A lone tryptophan lies among phenylalanines and long charged side chains in a site formed mostly by β-strands. The site belongs to the target, a DUF3127 domain-containing protein from the Bacteroidota/Chlorobiota group, shown here as a sequence that may be one domain of it. All structures and outcomes below are computed, and none has been tested in the laboratory.

Target: MANAFDITGTIQAIMDTTQVTDTFKKREFVLEIADGNYPQSIKFQVTQDRTALLDNYKLGNQVKVTFNLKGRQFQRKDGTVDYWLNLECWRIESVQAGGPDTGTTDYSQIQPAVAGNISDDLEDLPF

Starting minibinder, 63 residues: SRKEEAAEYLINYLMDELGSPRAVWRYLRRKEGFSPRLIARAFKTVMGPYAEEVEELAEEDED

Every mutation is in the binder, and each variant is compared with the parent, the best design so far. The first parent has no reliably modelled placement on the target.

What do N12->H/M47->N do to the starting design?

Result: The variant ranks better and becomes the parent. H12, in helix 1, rests against target F74 and W84, and both H12 and the loop residue N47 hydrogen-bond to target R72. Histidine's flat, polar ring plausibly suits these aromatic neighbours, though the two mutations cannot be credited separately.

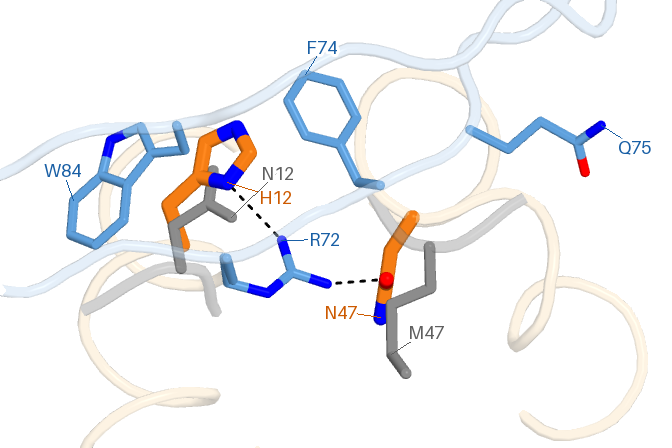
N12->H/M47->N near target R72, F74, Q75 and W84, with old side chains gray, new ones orange and target residues blue. The close-ups each come from a single predicted structure, whose polar contacts are dashed; a bond that most other predictions lack is treated as absent in the text.

What follows from D16->A in helix 1?

Result: Predicted affinity increases, and A16 is carried forward. D16 formed a salt bridge with target K70, whereas alanine only grazes target K70, G71 and R72. Lost contacts do not explain a gain, but alanine favors helices and may let this one sit closer to the strand.

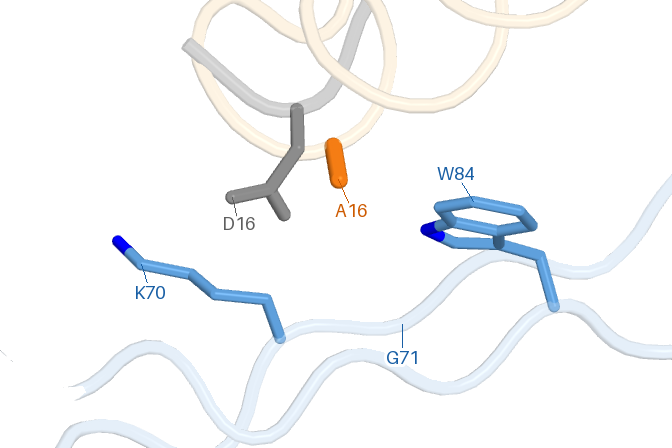
D16->A beside target K70, G71 and W84.

How does L10->N/A16->K/T45->Y fare?

Result: The combination is predicted to be severely damaging, leaving no dependable pose. In the parent, L10 lies against target F24, A16 is near target K70 and R72, and T45 in helix 3 brushes target Q75, R76 and K77. Losing a hydrophobic contact, placing lysine among positive charges or adding bulk could each contribute.

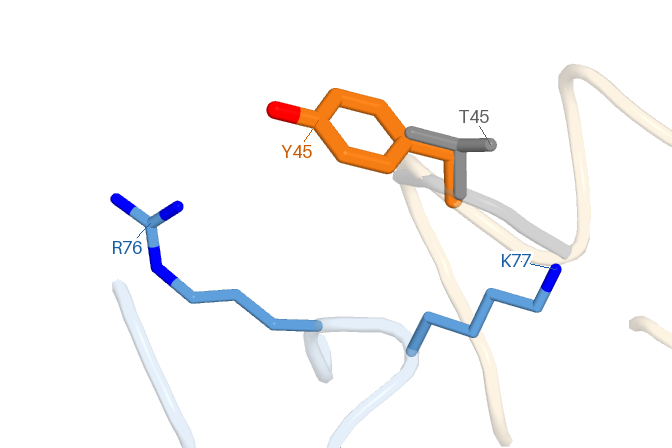
T45->Y near target R76 and K77, with the variant overlaid on the parent's pose.

What if helix 1 receives L10->R/Y13->R?

Result: The variant ranks far worse and cannot be placed with confidence. Both original residues pack against target F24, and Y13 also hydrogen-bonds to target T47 and E88. Arginine could in principle pair with that glutamate, but two charged side chains probably cover the phenylalanine poorly.

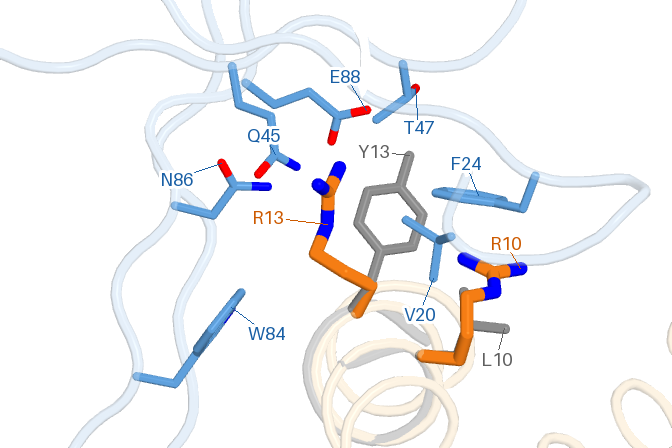
L10->R/Y13->R overlaid on the parent's pose, among target V20, F24, Q45, T47, W84, N86 and E88.

What is the effect of K44->R/V46->A/P49->F, in helix 3 and the loop after it?

Result: Predicted affinity increases greatly, and all three mutations enter the parent. P49 had no persistent contact, but F49 lies across target Q73, F74 and Q75. R44, like the lysine, only skims target K77. Position 46 gives up a backbone hydrogen bond to target R72 and now lightly touches target F74 and Q75.

Binder H12 also loses its bond to target R72, while binder N47 now packs on target F74 and bonds to the target Q75 backbone. The loop appears to settle along the strand. The new aromatic surface is a likely contributor, although no mutation is isolated.

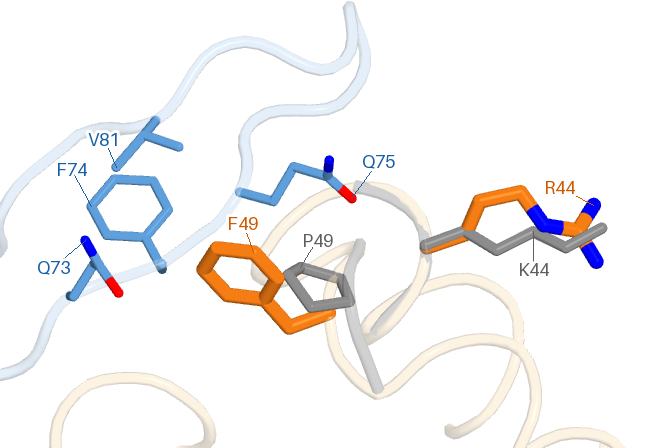
P49->F and K44->R with target Q73, F74, Q75 and V81, the earlier binder overlaid on the variant's pose.

How do two tryptophans, Y9->W/N47->W, compare with the parent?

Result: They rank much worse. W9 keeps the packing on target V20, F24 and K26 but lacks the tyrosine's hydrogen bond to target Q45. W47 touches target R72 and F74 without bonding to the Q75 backbone, and binder A16 leaves target G71. Larger rings apparently do not make up for well-placed polar groups.

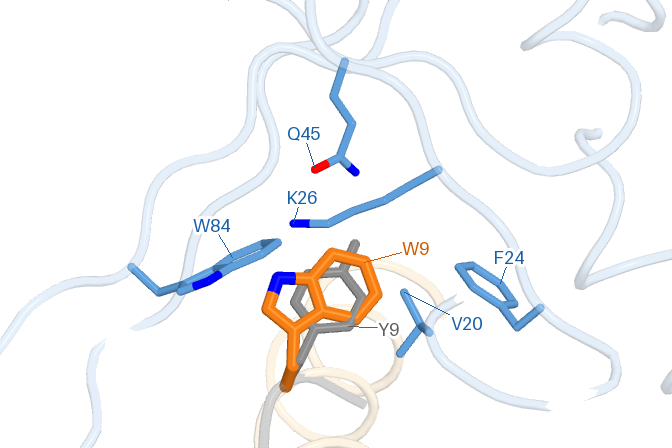
Y9->W among target V20, F24, K26, Q45 and W84.

What does the charge reversal R30->E do in helix 2?

Result: It is predicted to be tolerated, with essentially no change, and the parent keeps R30. Neither side chain makes lasting contact with the target, which probably explains the indifference.

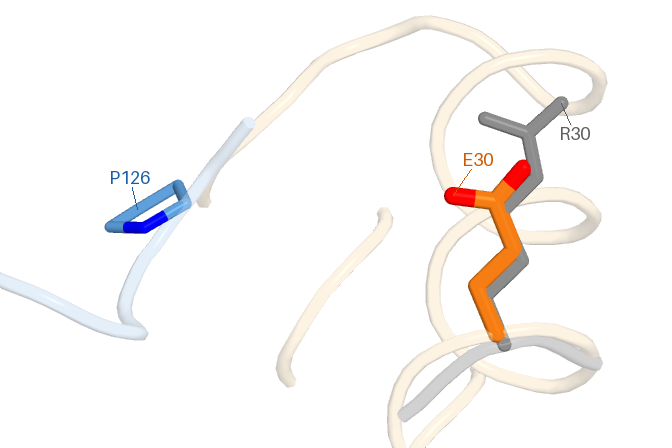
R30->E shown with target P126.

Where does H12->N/Y27->R/G48->P rank?

Result: It ranks far worse, with no trustworthy pose. The parent's H12 ring against target F74 and W84 is removed, as is Y27 in helix 2, which just reaches target F24. G48 shares a backbone hydrogen bond with target Q75, and proline, rigid and lacking an amide hydrogen, could disrupt that pairing. The blame cannot be divided.

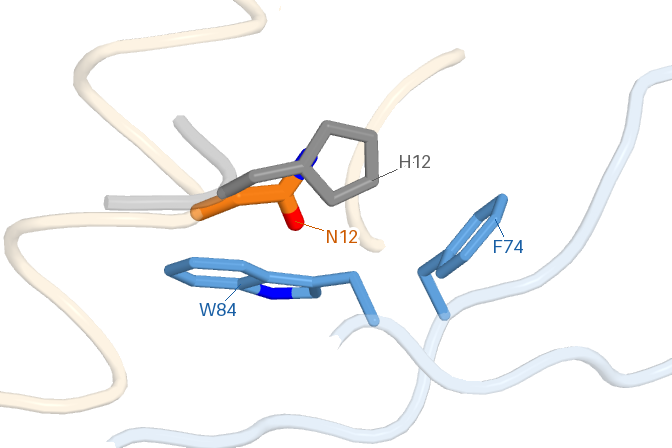
H12->N beside target F74 and W84.

What comes of E17->Y/F49->S?

Result: Predicted affinity decreases sharply. Y17, in helix 1, trades a salt bridge with target K70 for packing on target K70, E88 and F127. It also hydrogen-bonds to target E88, whose charge the glutamate shared. S49, however, retains only a faint touch on target Q75, and binder N47 loses its bond there. Losing the loop's grip, the salt bridge or both seems to outweigh the additions.

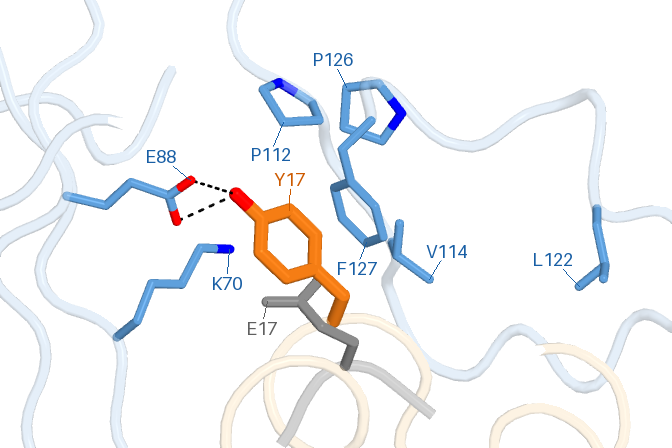
E17->Y with target K70, E88, P112, V114, L122, P126 and F127.

How does the design respond to L14->F/G48->S?

Result: The pair is predicted to be tolerated, ranking about level, so the parent stays. F14 in helix 1 reaches target F24, where leucine had no regular contact, and binder L10 gains target V20. S48 preserves the backbone pairing with target Q75 and adds hydrogen bonds to target Q75 and R76. The contacts do not explain why these additions bring no gain.

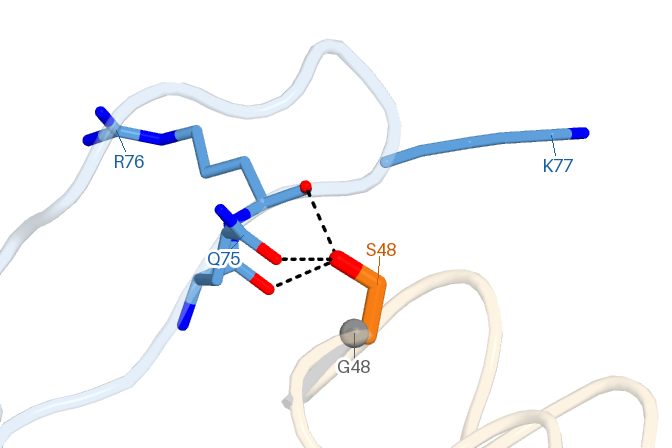
G48->S beside target Q75, R76 and K77.

What happens with A16->D/R26->K/K31->R?

Result: The variant ranks worse. In this parent A16 fits against target G71 and W84. Aspartate contacts target K70 and W84 instead, and binder N47 loses its bond to target Q75. The conservative helix 2 mutations remove only a glancing contact between binder K31 and target T23. Position 16 is the likeliest cause, since alanine also outranked aspartate when changed alone.

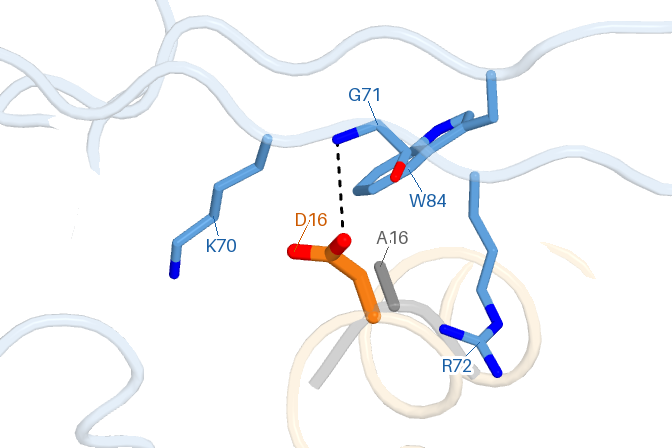
A16->D among target K70, G71, R72 and W84.

What does N47->L do by itself?

Result: It is predicted to be highly damaging. Leucine leans on target R72, abandoning the asparagine's packing on target F74 and its bond to the Q75 backbone. Binder A16 also loses target G71, while binder T45 gains target K77. Because leucine is similar in size but cannot hydrogen-bond through its side chain, the amide is probably what matters.

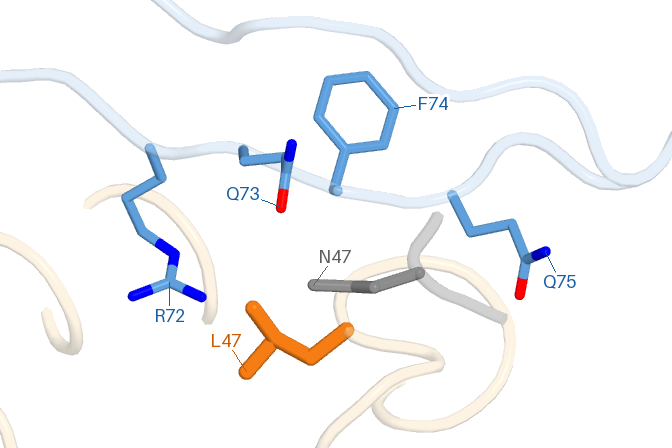
N47->L with target R72, Q73, F74 and Q75.

How do Y27->F/F34->D affect the design?

Result: Predicted affinity falls steeply. F27 packs on target L125 in place of the tyrosine's slight contact with target F24. In the loop after helix 2, F34 covered target T21, but D34 makes no sustained contact, and binder A16 slips off target G71. The lost ring may have supported this edge of the interface or the binder's own fold.

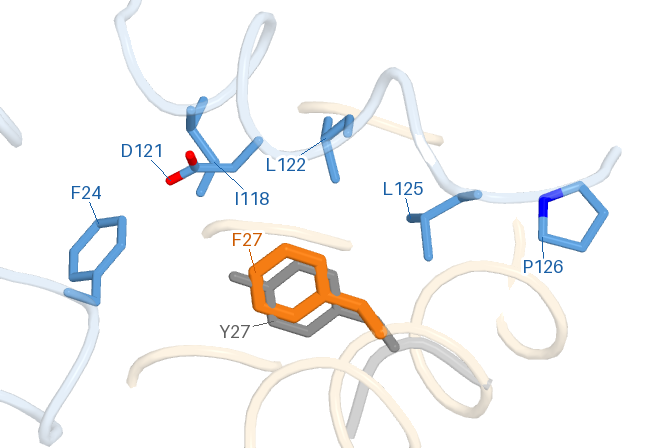
Y27->F with target F24, I118, D121, L122, L125 and P126.

What is the outcome of H12->Y/A16->N?

Result: This variant ranks far worse. Y12 still meets target F74 and W84. N16 packs on target K70 and W84 and hydrogen-bonds to the target G71 backbone, while binder M15 gains a backbone bond to target R72. Yet binder N47 loses its bond to target Q75, suggesting that larger side chains on helix 1 may displace the loop.

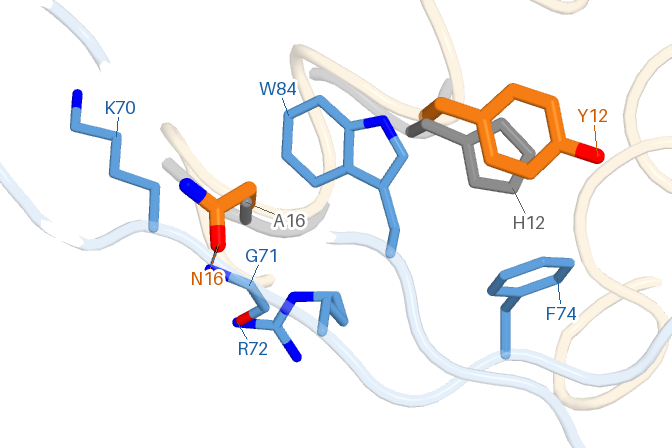
H12->Y/A16->N among target K70, G71, R72, F74 and W84.

What about H12->K/E17->K/N47->M?

Result: The set is predicted to be very damaging, and no convincing pose emerges. It removes the ring against target F74 and W84, replaces the partner of target K70 with a like charge, and takes away the amide that bonds to target Q75. Any of these could be responsible.

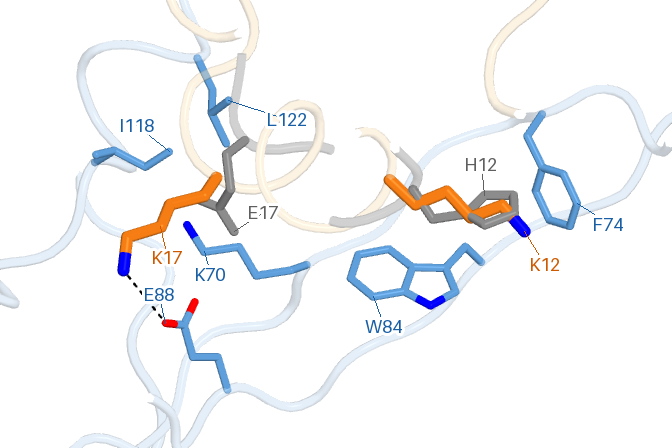
H12->K/E17->K with target K70, F74, W84, E88, I118 and L122.

What do two valines, L10->V/A46->V, bring?

Result: Predicted affinity decreases greatly. The shorter V10 misses target F24 and only brushes target V20 and T21. V46 packs on target F74 and, like binder H12, regains a bond to target R72. Binder E32 and T45 gain contacts with target T23 and K77, respectively, but binder N47 loses target F74 and Q75, and binder A16 loses target G71. Valine may crowd N47 out, though the loss at position 10 could matter as much.

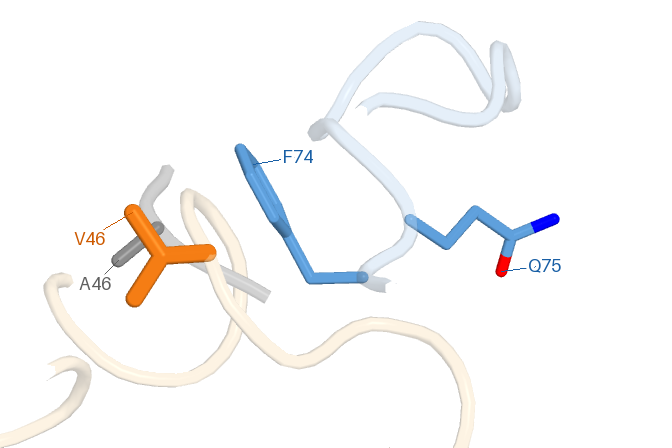
A46->V beside target F74 and Q75.

The best design overall carries N12->H/D16->A/K44->R/V46->A/M47->N/P49->F. It ranks far better than the start, and its interface is predicted with confidence.

Final design: SRKEEAAEYLIHYLMAELGSPRAVWRYLRRKEGFSPRLIARAFRTANGFYAEEVEELAEEDED

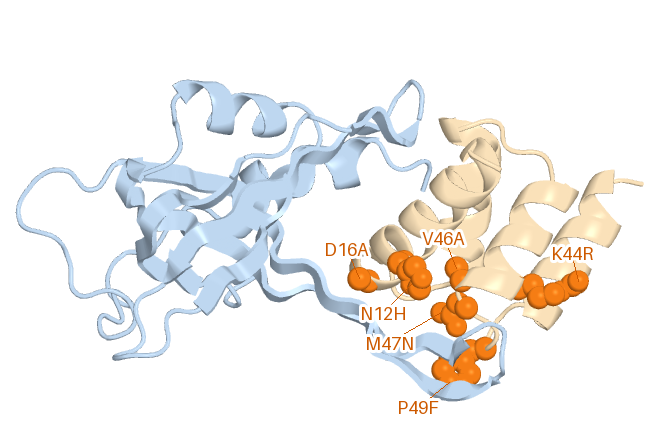
The final complex, with the target pale blue, the binder pale orange and side chains that differ from the start as orange spheres.

Against this target, the predictions favor a helix that combines packing with well-placed polar groups. Binder Y9, L10 and Y13 cover target F24, with the tyrosines bonding to target Q45 and E88. H12 supplies a compact ring for target F74 and W84, a small A16 fits against target G71, and an acidic E17 pairs with target K70. At the edge, binder E32 bonds to target T21 and T23, and F34 covers T21.

They also favor a loop laid along target Q73 to Q75, with a small A46 before it, an amide at 47, glycine or possibly serine at 48, and an aromatic F49. Binder N47 has the most direct support, along with A16, because each was tested alone.

The modelled results argue against hydrophobic replacements at 47 and larger residues at 16. Less certainly, since these came in combinations, they discourage polar or shorter residues at 10, positive charges on the contact face of helix 1, and proline at 48. Extra contacts elsewhere never made up the difference in a variant that lost the bond between binder N47 and the target Q75 backbone.